The binder covers a mostly helical surface of CdiI immunity protein domain-containing protein, a bacterial target, and reaches its adjoining loops. The binder is a nanobody, numbered sequentially rather than by an antibody scheme. All structures and effects here come from computation, not experiment.

Target: MPYYSEIHYWLSTYCNVGSSDQRAVETFVDCETRERVHSLRTQLYAVSQGKYDEEEFIRQLGRERKNRHGSFQAWAKIMLQWIAQYSRN

Starting nanobody: QVQLVESGGRLVQTGGSLRLSCAASGDTSRIHVVGWFRQAPGKEREFVAAISLRYGDLYYADSVAGRFTISRDNAKNTVALQMNSLKPEDTAIYYCAAMKKYSISVREKYWGQGTQVTVSS

Predicted structure:
Amino acid sequence: MPYYSEIHYWLSTYCNVGSSDQRAVETFVDCETRERVHSLRTQLYAVSQGKYDEEEFIRQLGRERKNRHGSFQAWAKIMLQWIAQYSRN
Amino acid sequence: QVQLVESGGRLVQTGGSLRLSCAASGDTSRIHVVGWFRQAPGKEREFVAAISLRYGDLYYADSVAGRFTISRDNAKNTVALQMNSLKPEDTAIYYCAAMKKYSISVREKYWGQGTQVTVSS
Repeated sequence: MPYYSEIHYWLSTYCNVGSSDQRAVETFVDCETRERVHSLRTQLYAVSQGKYDEEEFIRQLGRERKNRHGSFQAWAKIMLQWIAQYSRN
Repeated sequence: QVQLVESGGRLVQTGGSLRLSCAASGDTSRIHVVGWFRQAPGKEREFVAAISLRYGDLYYADSVAGRFTISRDNAKNTVALQMNSLKPEDTAIYYCAAMKKYSISVREKYWGQGTQVTVSS
């Protein structure tokens, strides 16, 4: 059962091909509806505010993003910045 | 400015294979991503597969990964979706979409008219 289902959808669909998180965000925003992009942003925002279970996130995402960015909170903030950059008309 | 025409949809048996094609015409410059989406009756349109024309990356929804293959023929300005091991839940209208990109955030999305795929039990 996916914890934070929209984050899980983005990861499994757009990140599972070895693409960078930045490319995955760009492609997601290009392909998906504004409603789905908003749903991902909402979940990433909750993560950026510390509203997540660390052990469950490690089970679903592994430790690599936490190690690279220092925390899943920091990772989520960067994802939100990229979504904002790619979401303008 | 961009016209997309899907072809290849038809009735097939469970376990069968089918190849869809999406032909692009008009001003195809700056197309960044081409994707396939599908819509079953009573459901919202869902992502199936995409190819980044800029980066070459291939993307697949979990429900089709390992069964479908998206590919590109640059000489013919076409994108194909090879669909193997078809299941009744793959039944849908399949749409091709192309995303032209003018800057980091300015883009236009174009849709084809759709092609019906029906997978019988």

Each round makes replacements in the nanobody and compares the result with the reference, the best design so far.

Problem: In CDR2, D57 forms a salt bridge with target R23, while Y59 touches target Y14, V17 and S19 and hydrogen-bonds to T27. In CDR3, M99 rests on target D30. What does D57E/Y59F/M99I do?

Solution: The predicted effect is positive, making this the reference. E57 keeps the bridge and hydrogen-bonds to target S19, F59 lies against target Y14 and T27, and I99 adds target C31. The backbone of binder L58 also bonds to target N16. Longer reach and nonpolar packing may both help.

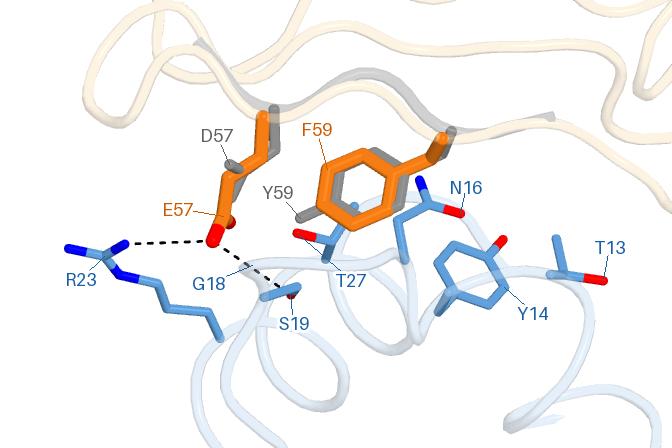
Y59F and D57E near target Y14, S19, R23 and T27, with old side chains gray, new ones orange and target residues blue. These views use one predicted model apiece and draw its polar contacts as dashes; the text follows the consensus of the predictions, so the two can differ.

Problem: I99 touches target D30 and C31. R107, in CDR3, pairs with D30 and bonds to the target's Y86 backbone. How does I99Q/R107S fare?

Solution: It is expected to be a weaker binder. Q99 retains only D30, and S107 bonds to target N89 instead, probably a poor trade for a salt bridge.

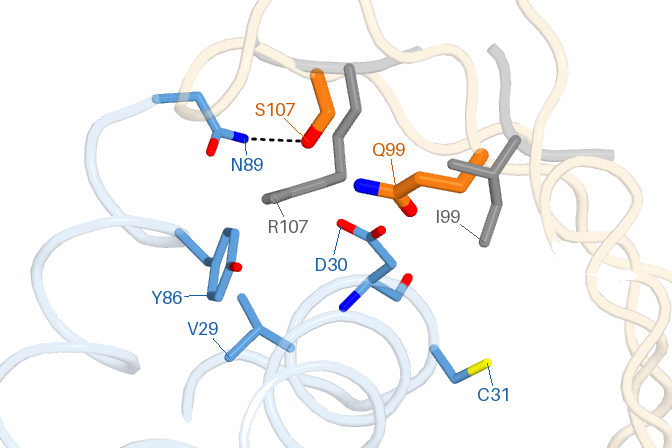
R107S and I99Q near target D30, C31, Y86 and N89.

Problem: H32, in CDR1, hydrogen-bonds to target E26, F59 meets target Y14 and T27, and K109, in CDR3, bonds to the target's C31 backbone. What follows from H32F/F59Y/K109E?

Solution: The predicted effect is strongly negative, and no reliable complex emerges. Removing hydrogen-bond donors and adding an acid near an acidic surface could be responsible.

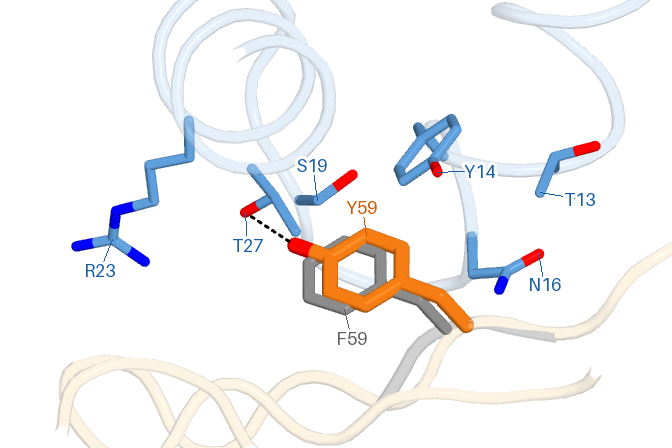
F59Y near target Y14, S19 and T27.

Problem: A50, in CDR2, grazes target C31, whose backbone K109 bonds to. What about A50L/K109L?

Solution: A much weaker binder is expected, with no dependable placement on the target. L50 may crowd the interface, and leucine cannot supply lysine's side-chain hydrogen bond.

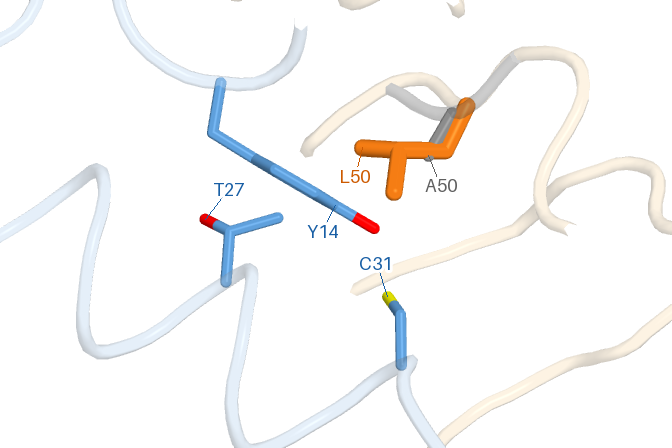
A50L near target Y14, T27 and C31.

Problem: In CDR3, I99 meets target D30 and C31, I104 rests on target Q85 and Y86, and V106 brushes target R88. How does I99L/I104L/V106I compare?

Solution: Its predicted effect is negative. L104 keeps its partners and I106 skims target N89, but L99 loses C31, and binder K101 loses its bridge to D30. Even similar side chains may shift the loop.

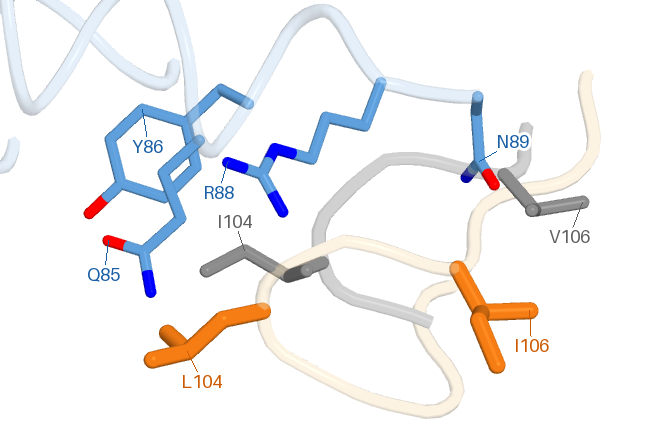
I104L and V106I near target Q85, Y86, R88 and N89.

Problem: H32 bonds to target E26, E57 engages target S19 and R23, and S105, in CDR3, sits against target Y86 and R88. What does H32R/E57I/S105Y bring?

Solution: This is expected to be a far weaker binder, and its position is unresolved. Isoleucine cannot pair with R23, and the larger residues may not fit.

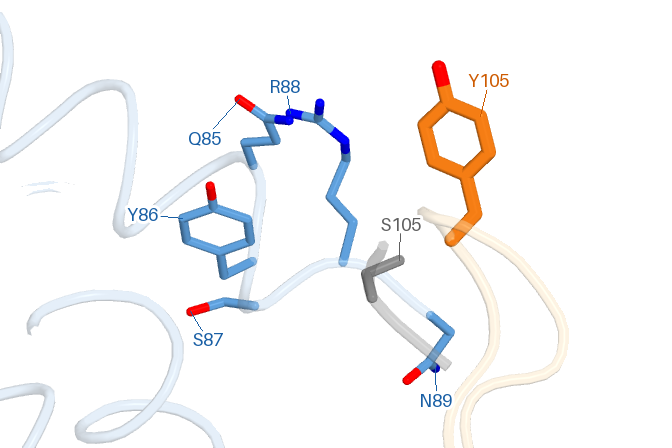
S105Y near target Y86 and R88.

Problem: I99 lies against target D30 and C31. What does I99N do alone?

Solution: The predicted effect is strongly negative. N99 gains a hydrogen bond to the D30 backbone but loses C31, and binder L58 releases target N16. The position apparently suits isoleucine's nonpolar shape better than an amide.

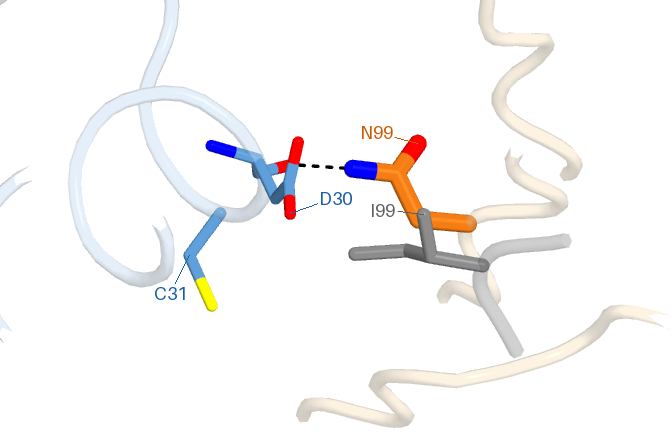
I99N beside target D30 and C31.

Problem: In CDR2, Y55 leans on target R23, E57 engages R23 and target S19, and L58's backbone bonds to target N16. What comes of Y55D/E57D/L58T?

Solution: Expect a weaker binder. Both aspartates pair with R23, but the S19 and N16 bonds disappear. Binder R54 also comes close to R23, where repulsion may offset the new pairing.

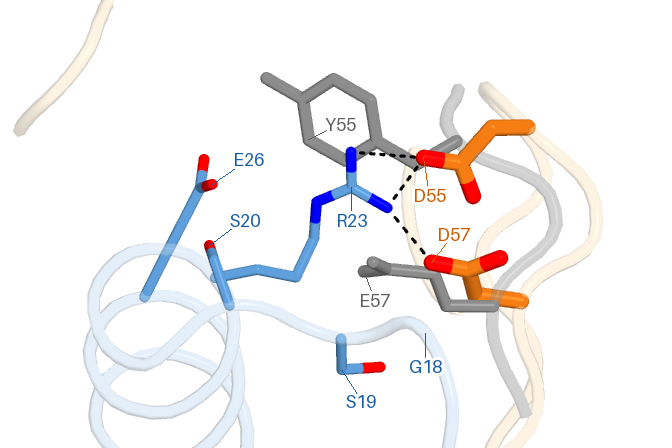
E57D and Y55D near target S19 and R23.

Problem: S105 touches target Y86 and R88. How does S105Y fare by itself?

Solution: A much weaker binder is expected. Y105 keeps R88 and bonds through its backbone to target N89, but leaves Y86, while binder I99 loses target C31. The ring is probably too bulky here.

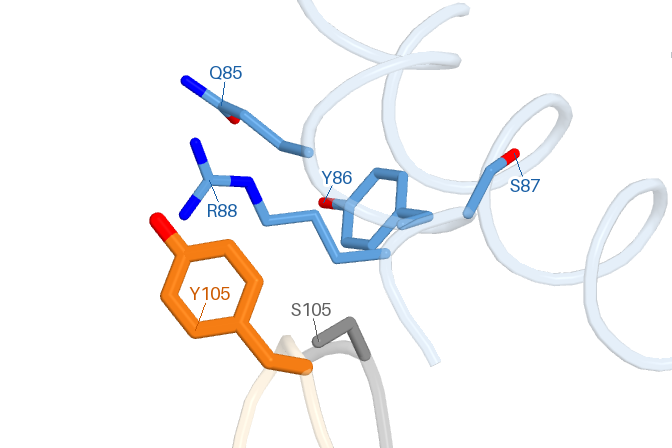
S105Y beside target Y86 and R88.

Problem: Y55 touches target R23, L58 bonds to target N16, and I104 meets target Q85 and Y86. What is the effect of Y55F/L58A/I104R?

Solution: The predicted effect is negative. F55 and R104 keep the same partners, but A58 loses contact and binder I99 leaves target C31. These modest losses give no clear explanation.

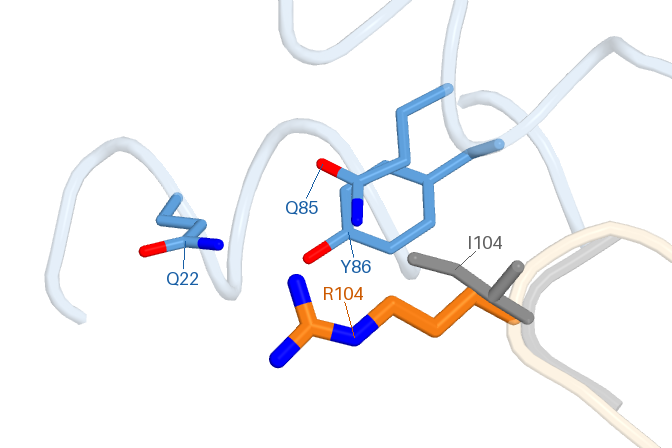
I104R near target Q85 and Y86.

Problem: S52, in CDR2, has no lasting target contact, and I104 rests on target Q85 and Y86. What does S52I/I104V do?

Solution: It is expected to be a stronger binder and becomes the reference. I52 reaches target R23, V104 keeps both partners, and binder R107 adds a bridge to target E26. These gains seem to outweigh the lost links from binder I99, K101 and R107 to target C31, D30 and Y86, respectively.

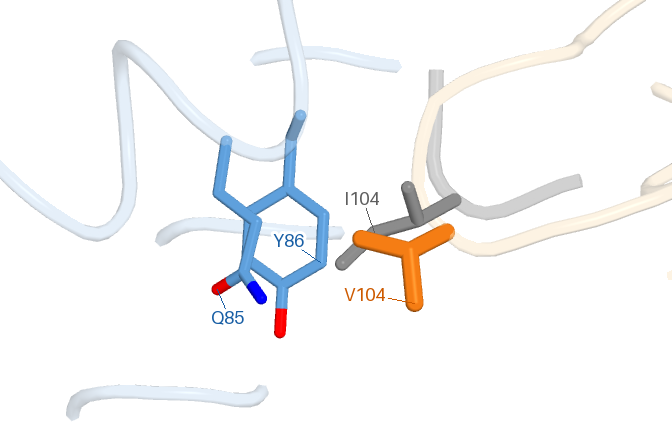
I104V beside target Q85 and Y86.

Problem: Y55 touches target R23, L58 now lacks a steady partner, and R107 bridges target E26 and D30. How does Y55S/L58F/R107S compare?

Solution: The predicted effect is sharply negative. S55 hardly reaches R23 and S107 loses contact. F58 finds target V17 and binder K101 regains D30, but this likely cannot replace arginine's charge pairing.

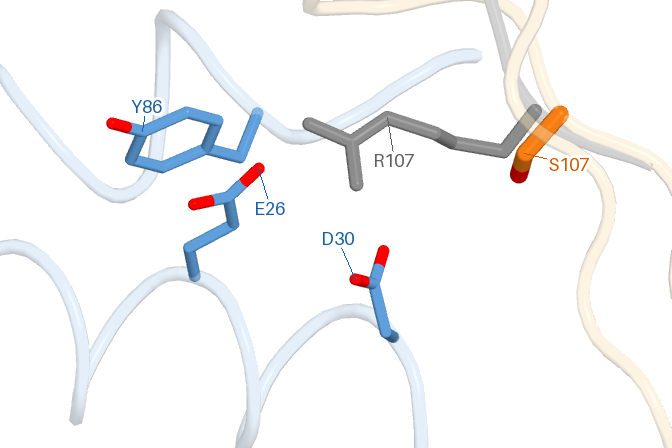
R107S near target E26, D30 and Y86.

Problem: I99 touches target D30, and V106 skims target N89. What about I99V/V106G?

Solution: A far weaker binder is expected. V99 still meets D30 and G106 grazes target R88, so the contacts do not explain the drop. Glycine might loosen CDR3.

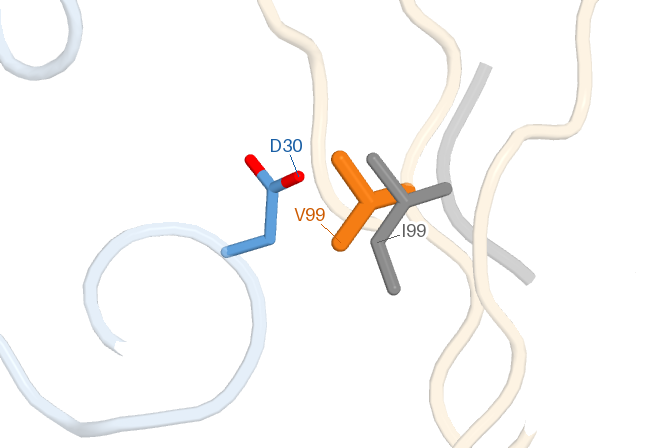
I99V beside target D30.

Problem: Y55 leans on target R23, K100 in CDR3 has no steady partner, and V106 skims target N89. What follows from Y55D/K100V/V106N?

Solution: The predicted effect is positive, and all three carry forward. D55 forms a salt bridge with R23, V100 stays clear of the target, and N106 brushes target R88. Binder E57 adds a bond to target N16. Charge pairing plausibly helps, though Y55D is not isolated and also appeared in a losing round.

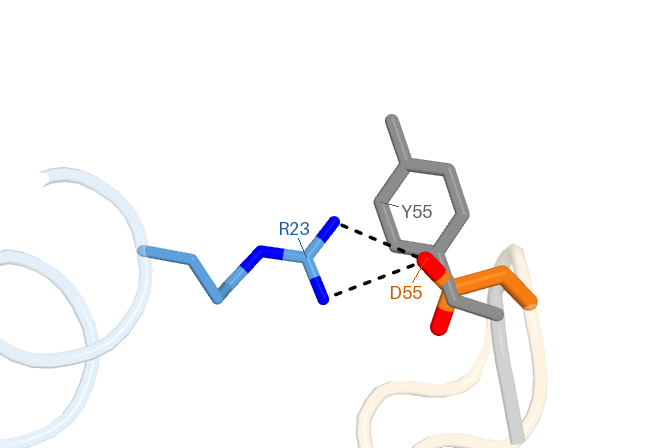
Y55D beside target R23.

Problem: R54, in CDR2, makes no lasting target contact. What does R54S do?

Solution: This is expected to be a stronger binder, so it becomes the reference. S54 makes no lasting contact either. Removing a positive charge from the loop facing target R23 may ease repulsion.

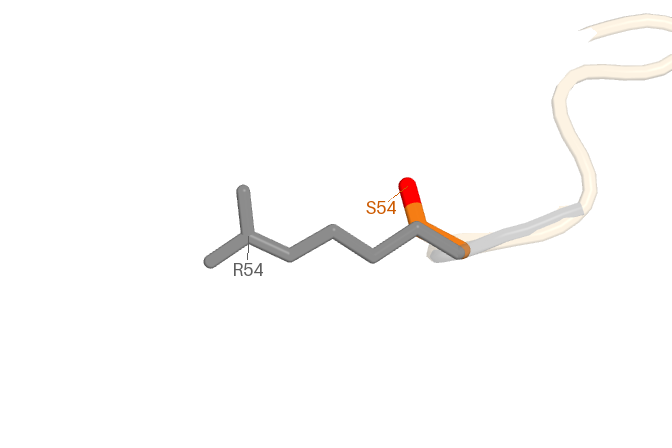
R54S, with no target residue close enough to draw.

Problem: F59 lies against target Y14, R23 and T27, and K109 now bonds to the target's D30 backbone. How does F59Y/K109Y fare?

Solution: Its predicted effect is strongly negative. Y59 bonds to target S19 and touches V17 but leaves R23, while Y109 keeps the backbone bond. Despite gains in CDR3, binder H32, I52 and E57 lose target E26, R23 and N16, respectively, suggesting a shifted fit.

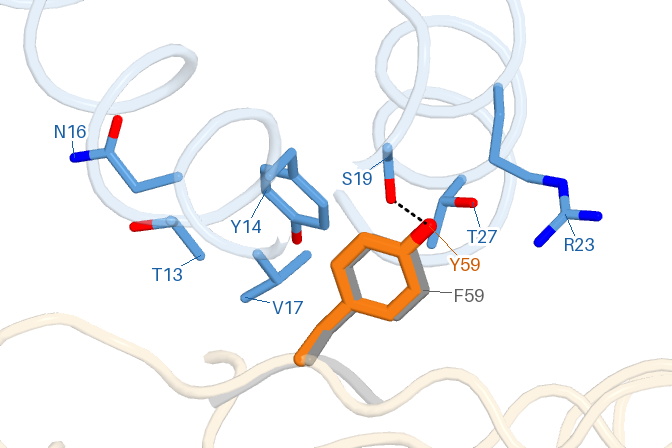
F59Y near target Y14, V17, S19, R23 and T27.

Problem: I52 and F59 both touch target R23, while E57 pairs with it and bonds to target N16 and S19. What does I52V/E57D/F59Y bring?

Solution: A much weaker binder is expected. V52 only grazes R23 and target T27, D57 keeps just the bridge, and Y59 trades R23 for target V17. The shorter side chains probably lack reach.

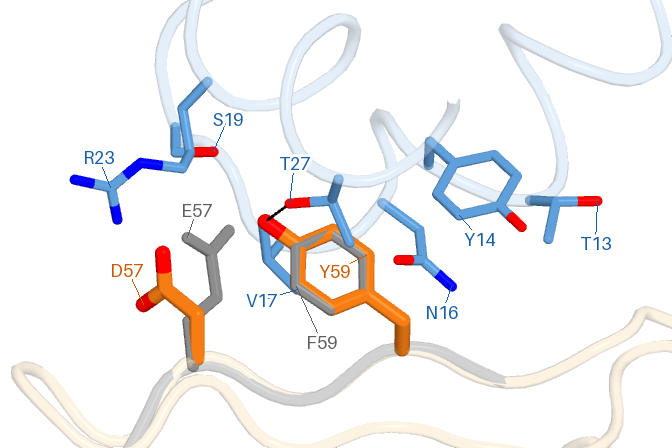
F59Y and E57D near target N16, S19, R23 and T27.

The best design overall is the reference established by R54S. It carries S52I/R54S/Y55D/D57E/Y59F/M99I/K100V/I104V/V106N, has a confidently modelled interface, and is expected to be a far stronger binder than the start.

Final nanobody: QVQLVESGGRLVQTGGSLRLSCAASGDTSRIHVVGWFRQAPGKEREFVAAIILSDGELFYADSVAGRFTISRDNAKNTVALQMNSLKPEDTAIYYCAAIVKYSVSNREKYWGQGTQVTVSS

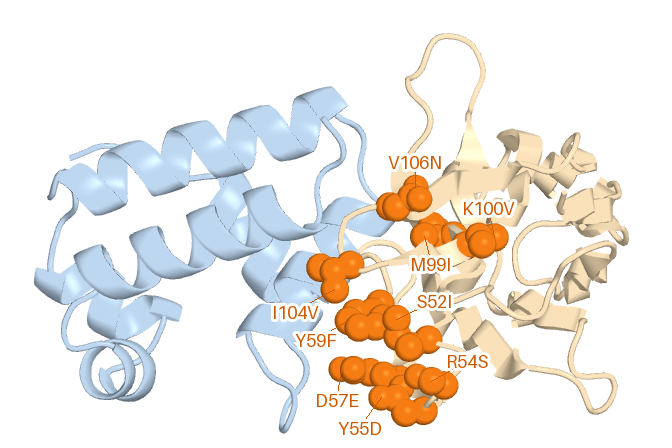
The whole final complex, with the target pale blue, the binder pale orange and side chains that differ from the start as orange spheres.

The predictions favor a binder that complements both charged patches of this target, although most replacements were tried only in combination. Around target R23, they favor acids at binder 55 and 57, with glutamate at 57 also reaching target N16 and S19, plus nonpolar I52 and F59. Facing target E26 and D30, they favor positive R107 and K101, hydrogen bonds from H32 and K109, and isoleucine at 99. Binder framework residues F37 and F47 cover target C31, with F47 extending to T13 and Y14, while binder V104 fits target Q85 and Y86.

Single replacements argue against arginine at binder 54, asparagine at 99 and tyrosine at 105. Combined ones suggest also avoiding a return to tyrosine at 59, shortening E57, or giving up R107 or K109.